Researcher: The target is bacterial holo-[acyl-carrier-protein] synthase: MILGLGTDLIEIERIERSYRRFGHSFLNRVYTPGEIAYCMAKKNYAESLAARFAAKEAGAKALGTGISRGVNWREFEVRRAPGQRPELHLHGRAAQIAARLGIRRLSLSLSHSRTTSIAVVVAED

The starting binder is a nanobody, numbered sequentially along its chain: QLQLVESGGGLVQAGGSMRLSCAASRNSDFPYTGWHRQAPGKQRELVAKIEFDRPYYADSVKGRFTISRDNTKNTVYLQMNSLKVEDTAVYYCAAQLLLEPPLYWGQGTQVTVSS

Folding the sequences together gives this model.
């Protein structure tokens, strides 16, 4: 049974502009070390960062929390093994809330245009 | 809507101390929080800010004022020590959500320093 659904859309340029202005202060606030390593190794790093930003927002919406009440950006981690679909992993307070709600599975889908990234998260029991 | 509510202002004697608080109406992570002030007949000026965990202070308050944040209470503080009559103003809290261009402002709290 679907217990939650979240979607988010973000302009890639906004992410790139924030990185240019604030550098690693921005990255470390929003992304895990693993996400930074993955994204910054790519030529199109801003697209990968934007996809993960959208995934975090979509995940927070699927839980019904938003990024608030002790739930931080880095508690929503996107992992992707080579040749595999991206996965959303929860940590800390976000993981505790998901468990309390009876969420046993999170499904993540990412897509983009040249200018925009979108993420969809479905939470199931 | 995000609302910022200042508290802690009032009347204090020169040389005294006061702590201002700013609470957000919802729990969010704010990469920017700051305090500005406006004395009568003057333009609003930056007093102190935290931007991505880095504090900055106006020269006029450096060494006397300390900005801090309690993320568990979603509250920003301004500790004001060694207050001077020149510190008399309405103090405004400001915050910015991640990636959103506009600053959000509180209603202001009056600080009056008497000699």
């Amino acid at each position: 049974m679907i217990l939650g659904l979240g979607t988010d859309l973000i302009e890639i340029e906004r992410i790139e502009r924030s990185y240019r202005r604030f550098g690693h202060s921005f990255l470390n606030r929003v992304y895990t070390p693993g996400e930074i390593a993955y994204c910054m190794a790519k030529k199109n790093y801003a697209e990968s960062l934007a996809a993960r930003f959208a995934a975090k927002e979509a995940g927070a919406k699927a839980l019904g929390t938003g990024i608030s009440r002790g739930v931080n950006w880095r508690e929503f981690e996107v992992r992707r093994a080579p040749g595999q679909r991206p996965e959303l992993h929860l940590h800390g307070r976000a993981a505790q809330i998901a468990a309390r709600l009876g969420i046993r599975r999170l499904s993540l889908s990412l897509s983009h245009s040249r200018t925009t990234s979108i993420a969809v998260v479905v939470a199931e029991d | 809507q995000l609302q910022l509510v200042e508290s802690g202002g009032g009347l204090v004697q020169a040389g005294g101390s006061m702590r201002l608080s700013c609470a957000a109406s919802r729990n969010s992570d704010f990469p920017y929080t700051g305090w500005h002030r406006q004395a009568p007949g003057k333009q609003r000026e930056l007093v102190a800010k935290i931007e991505f965990d880095r504090p900055y202070y106006a020269d006029s308050v450096k060494g006397r004022f300390t900005i801090s944040r309690d993320n568990t209470k979603n509250t920003v503080y301004l500790q004001m020590n060694s207050l001077k009559v020149e510190d008399t103003a309405v103090y405004y809290c400001a915050a910015q959500l991640l990636l959103e261009p506009p600053l959000y402002w509180g209603q202001g709290t009056q600080v009056t320093v008497s000699s």

Modeller: Every structure and binding effect here is computed, not measured.

Researcher: How does the binder swap pair D29Q/L98W affect affinity?

Modeller: Predicted affinity decreases. Binder D29, in CDR1, forms a salt bridge with target R29, while L98, in CDR3, nestles among target F26, V30, F53 and W73. The variant has no reliable pose. Lost charge or added bulk could be responsible, and the starting design stays.

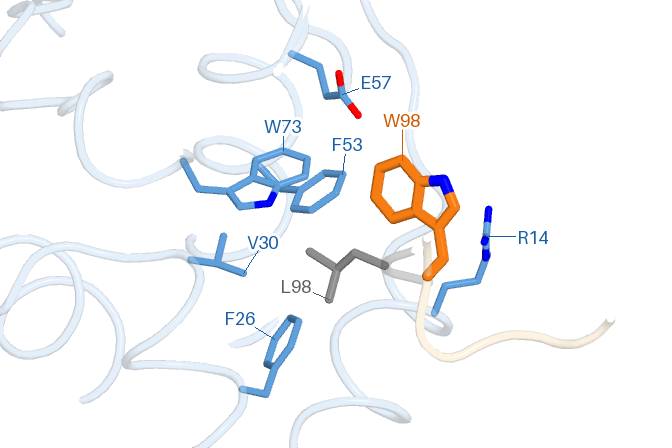
L98W, overlaid on the earlier pose near target F26, V30, F53 and W73, with the old side chain gray, the new one orange and target residues blue. Throughout, dashed lines are the polar contacts of just the one model drawn; the text follows the consensus of the predictions, so the two can differ.

Researcher: Does F30W/L99D make the binder less effective?

Modeller: Yes, it is predicted to be less effective, so neither swap stays. Binder F30 has a backbone hydrogen bond to target R29. Binder L99 has one to target R14 and rests against I15, F26 and F53. The new contacts are uncertain, but aspartate probably suits those greasy neighbours poorly.

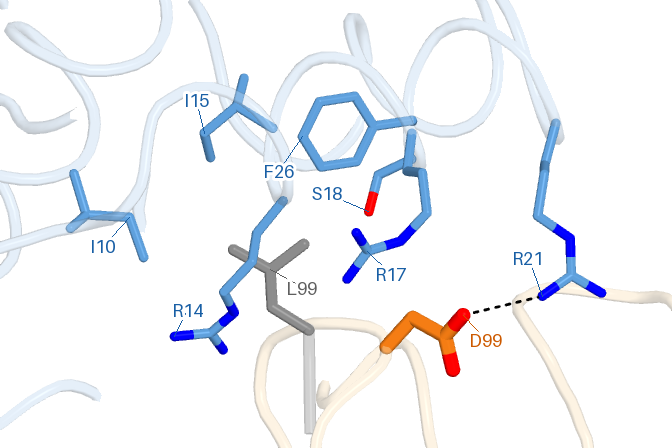
L99D beside target R14, I15 and F26.

Researcher: Good or bad for binding: N27P/L98R?

Modeller: Bad, by prediction. Binder N27 originally lies against target loop residues S68 and R69. Proline restricts the backbone, and arginine brings charge to L98's hydrophobic site. Either might explain why this design cannot be placed confidently.

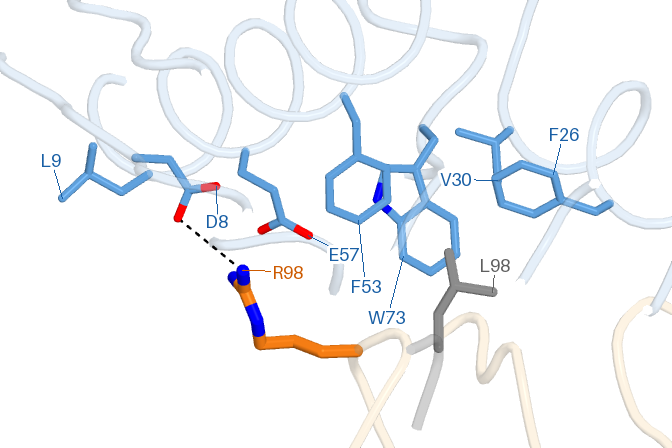
L98R near target F26, F53, E57 and W73.

Researcher: Is the D29N/L98Y variant going to bind worse?

Modeller: Yes, it is expected to bind worse, and its pose is unresolved. Neutral asparagine cannot keep the salt bridge to target R29, and tyrosine may be too large or polar for the leucine's place.

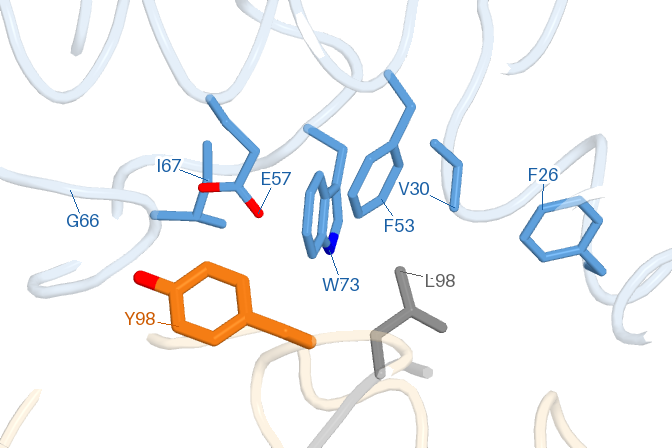
L98Y near target F26, V30, F53 and W73.

Researcher: Evaluate the effect of N27W/S28H/F52I/L99D on affinity.

Modeller: Computed affinity falls. In the starting design, binder S28 only grazes target I67 and S68, whereas F52, in CDR2, lies against target F22, S25, F26 and R29. Losing that ring or charging position 99 could hurt, but four swaps and no dependable pose leave the cause open.

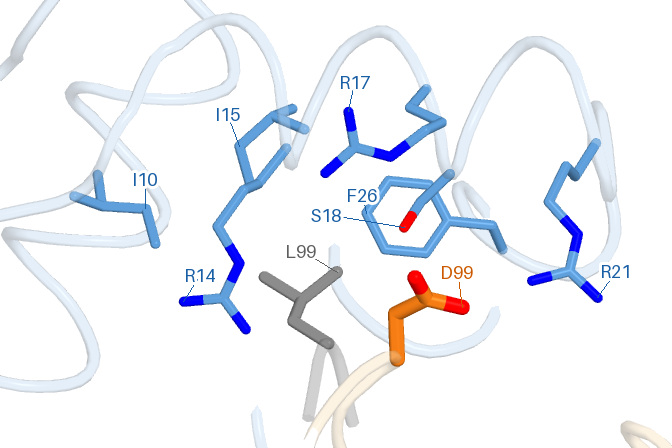
L99D, overlaid on the earlier pose near target R14, I15 and F26.

Researcher: Does F30S/P31D/E51V/F52I render the binder less effective?

Modeller: Yes, modelled binding is weaker. Binder P31 originally brushes target R29, and E51 leans on target F22. No trustworthy pose emerges for the variant, perhaps because two aromatic side chains are removed at once.

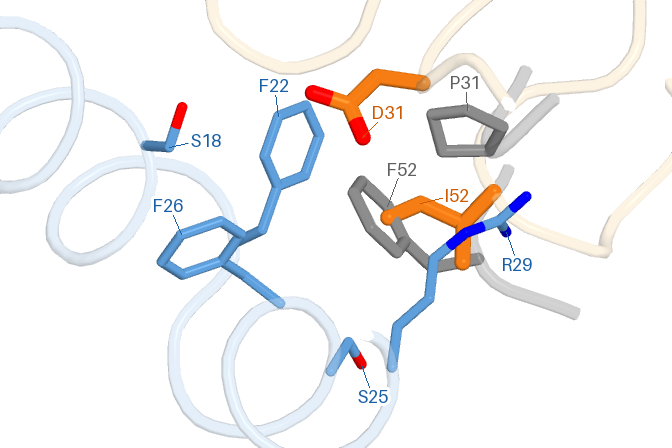
F52I and P31D near target F22, S25, F26 and R29.

Researcher: Is E51L/F52I good or bad for binding?

Modeller: Bad, the predictions say, so the starting design remains the best design so far. Both binder residues originally touch target F22, and their replacements cannot be placed reliably. Branched isoleucine may cover this helical surface less well than a flat phenylalanine ring.

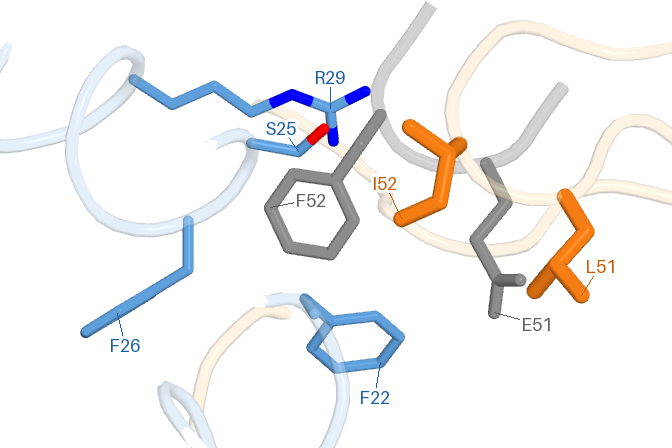
F52I and E51L beside target F22, S25, F26 and R29.

Researcher: Will P101E/P102D bind worse?

Modeller: No, it is predicted to bind better, and both swaps carry forward. Neither CDR3 proline has a lasting target contact. Now binder E101 forms a salt bridge with target R17, and L99 gains packing against target R14. Binder D102 makes no consistent contact, so the new charge pair is the likelier explanation, though it is not isolated.

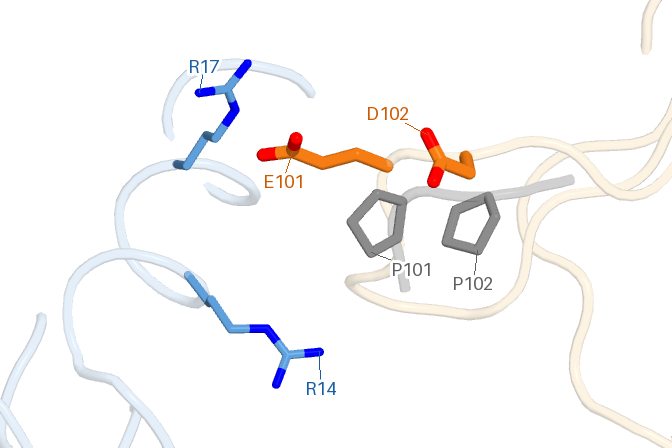
P101E and P102D with target R14 and R17.

Researcher: What does L98V/L99D do to that design's affinity?

Modeller: Predicted affinity drops sharply, with no credible pose. Together these binder leucines cover target I10, I15, F26, V30, F53 and W73. Shortening one and charging the other probably undoes much of that hydrophobic packing.

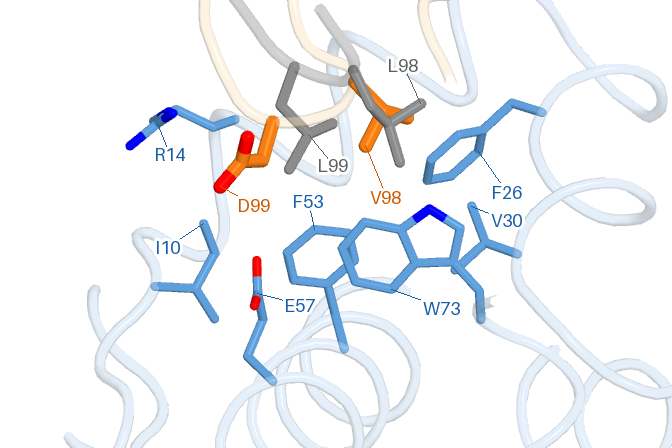
L99D and L98V near target I10, F26, F53 and W73.

Researcher: Does L98Y/E101R leave the binder less effective?

Modeller: Yes, far less effective in the predictions. The new arrangement is uncertain, but arginine would face target R17 with a like charge in place of a salt bridge. Tyrosine may also crowd the site around target F26 and W73.

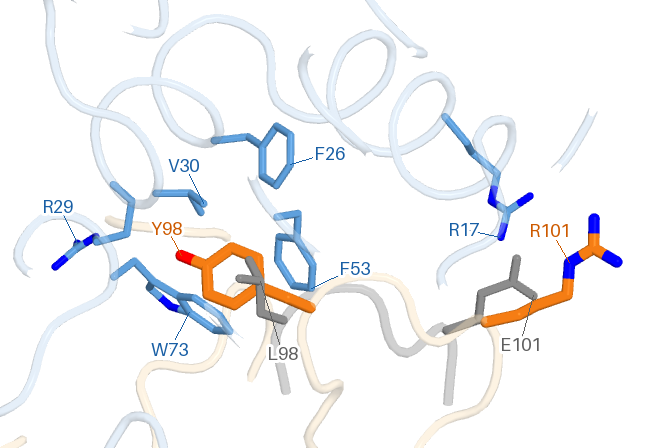
L98Y and E101R with target R17, F26, F53 and W73.

Researcher: Good or bad for binding: E51W/F52W?

Modeller: Bad, as modelled. The original pair fits against target F22, with binder F52 also reaching target F26. The tryptophans yield no convincing pose, which suggests that aromatic character is not enough and size matters too.

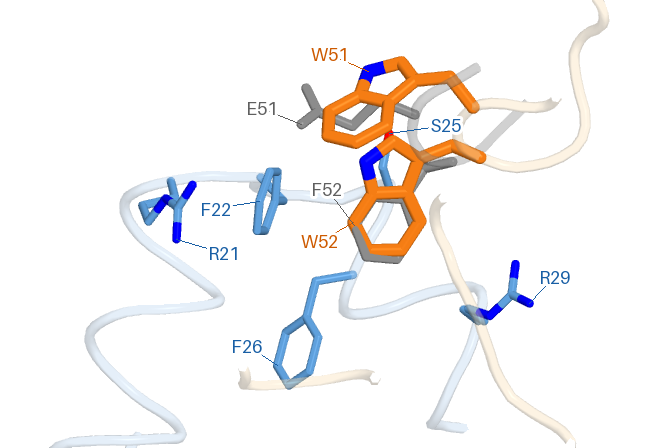
F52W and E51W near target F22, F26 and R29.

Researcher: Is P31S/Q96M going to bind worse?

Modeller: No, it is expected to bind far better, and becomes the best design so far. Binder P31 and Q96 only skim target R29 and R21, respectively. Now S31 touches target F22, and M96, in CDR3, lies against target R21 and F22. Binder F30 and F52 also pick up backbone hydrogen bonds to target R29. Flexible, nonpolar methionine plausibly suits the aromatic surface, while serine may let CDR1 settle, but their shares cannot be separated.

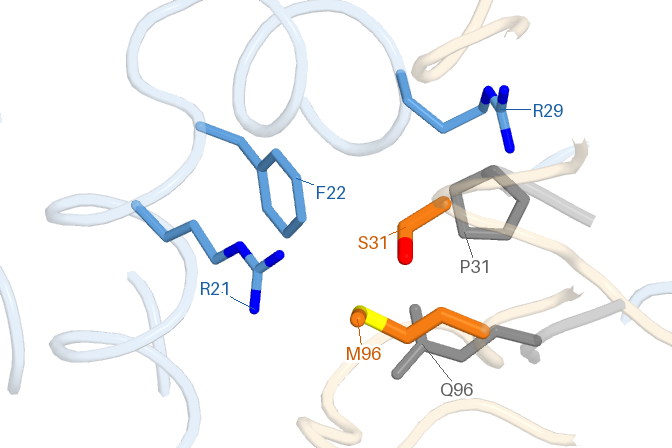
Q96M and P31S with target R21, F22 and R29.

Researcher: Evaluate E51R/F52G/L99N/E101K for affinity.

Modeller: Computed affinity decreases greatly, and the pose is unreliable. The swaps remove binder F52's ring, make L99's position polar and reverse the charge paired with target R17. Added positive charge probably also sits badly against this arginine-rich face.

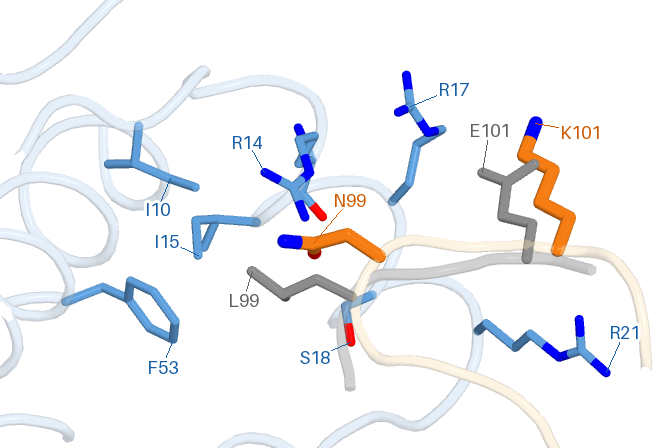
L99N and E101K, overlaid on the earlier pose near target R14, I15, R17 and F53.

Researcher: Does R54Q/M96G make the binder less effective?

Modeller: Yes, predicted binding is much weaker. Binder R54, in CDR2, hardly reaches target S25, whereas M96 covers target R21 and F22. Glycine has no side chain to do that, making it the likelier cause, although there is no firm pose and both swaps come together.

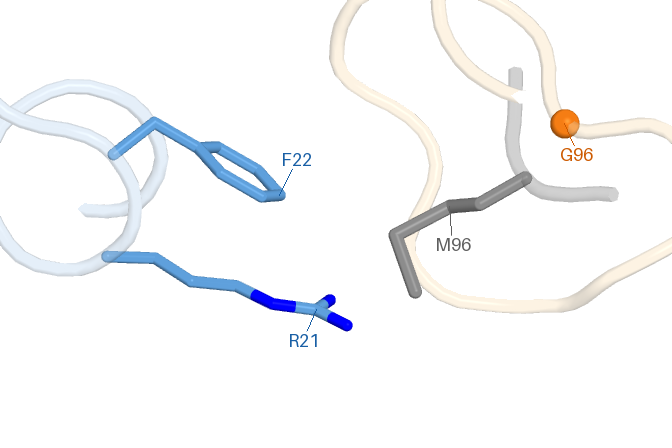
M96G beside target R21 and F22.

Researcher: Good or bad: D29Q/S31F/E51W/M96Y?

Modeller: Very bad for modelled binding. In the best design so far, binder D29 pairs with target R29 and hydrogen-bonds to target W73, while binder S31, E51 and M96 all touch target F22. The variant's placement is uncertain, but it gives up D29's charge, and three large aromatics may overcrowd that spot.

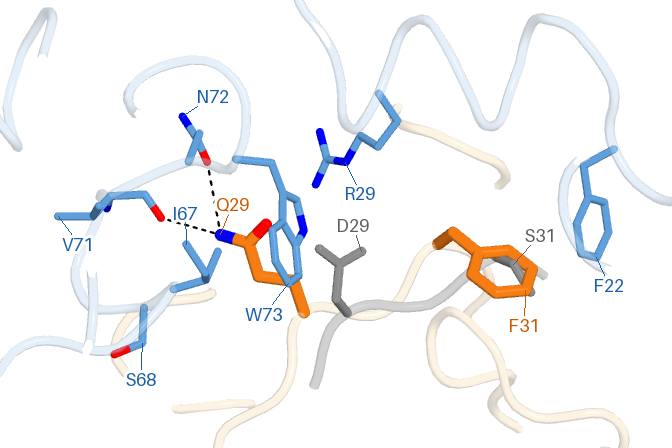
D29Q and S31F near target F22, R29 and W73.

Researcher: Will the S31F/L98A variant bind worse?

Modeller: Yes, it is predicted to bind worse, so both swaps are dropped. Binder position 31 moves its contact from target F22 to F26 and V30. Binder A98 keeps target W73 but loses F26, and binder M96 loses target R21. The new ring apparently does not make up for the lost packing.

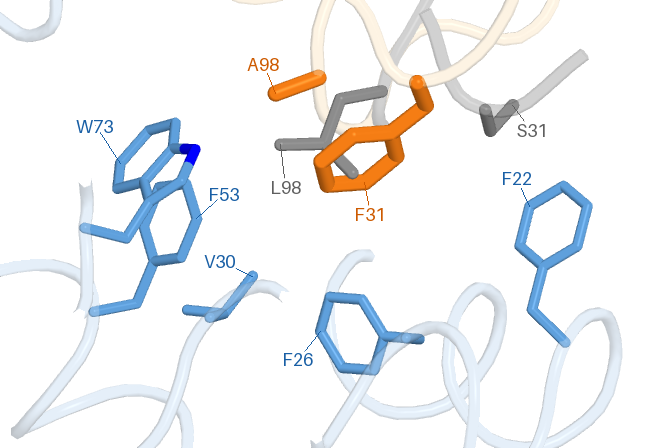
S31F and L98A with target F22, F26, V30 and W73.

Researcher: How does E51L/P55I/Y56D/L97I affect affinity?

Modeller: Predicted affinity increases, and all four swaps stay. Binder L51 touches target F22 as glutamate does, and a nonpolar side chain may suit that ring better. The other three positions have no persistent target contact before or after. Meanwhile, binder S31 loses target F22, and binder F52 and D53 lose their backbone hydrogen bond and salt bridge, respectively, to target R29. The contacts alone do not explain the gain.

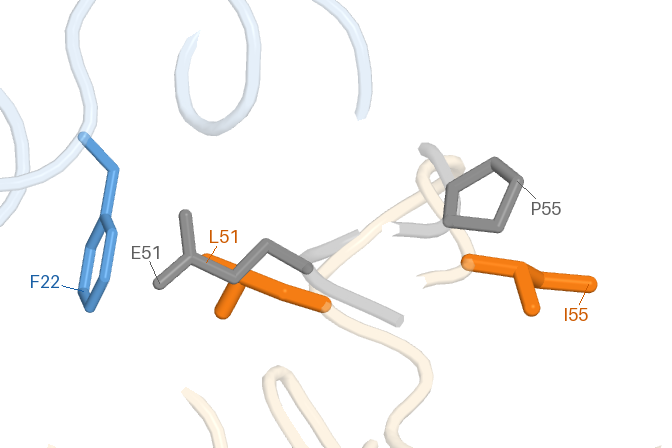
E51L and P55I with target F22.

Researcher: Which design is best overall?

Modeller: The one carrying P31S/E51L/P55I/Y56D/Q96M/L97I/P101E/P102D, which has a confidently modelled interface and is predicted to bind far better than the start: QLQLVESGGGLVQAGGSMRLSCAASRNSDFSYTGWHRQAPGKQRELVAKILFDRIDYADSVKGRFTISRDNTKNTVYLQMNSLKVEDTAVYYCAAMILLEEDLYWGQGTQVTVSS

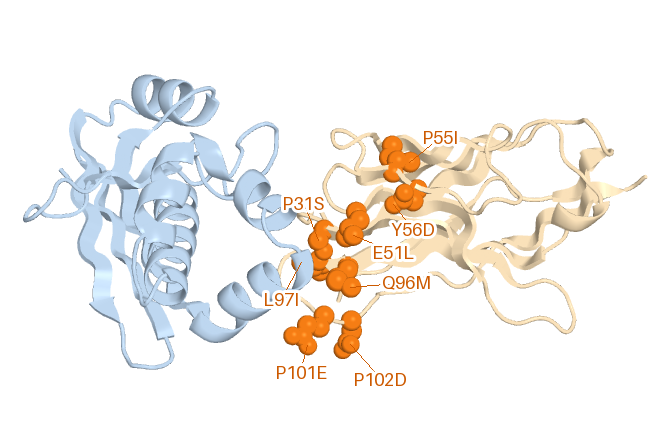
The final complex, with the target pale blue, the binder pale orange and side chains that differ from the start as orange spheres.

Researcher: What does this target want from a binder?

Modeller: The predictions favor well-fitted hydrophobic side chains on its helices, flanked by acidic ones that meet its arginines. Binder L98 and L99 together cover target I15, F26, F53 and W73, while binder F52 spans target F22, S25, F26 and R29. Binder D29 and E101 pair with target R29 and R17, and binder F30 adds a backbone hydrogen bond to R29. Near target R21 and F22, the favored binder combination is methionine at 96, a small serine at 31 and leucine at 51.

Predicted binding suffers in designs that make 98 or 99 polar or charged, resize 52, 96 or 98, put a ring at 31, or remove the negative charge at 29 or 101. Every design changes several residues together, so each single-position preference remains an inference.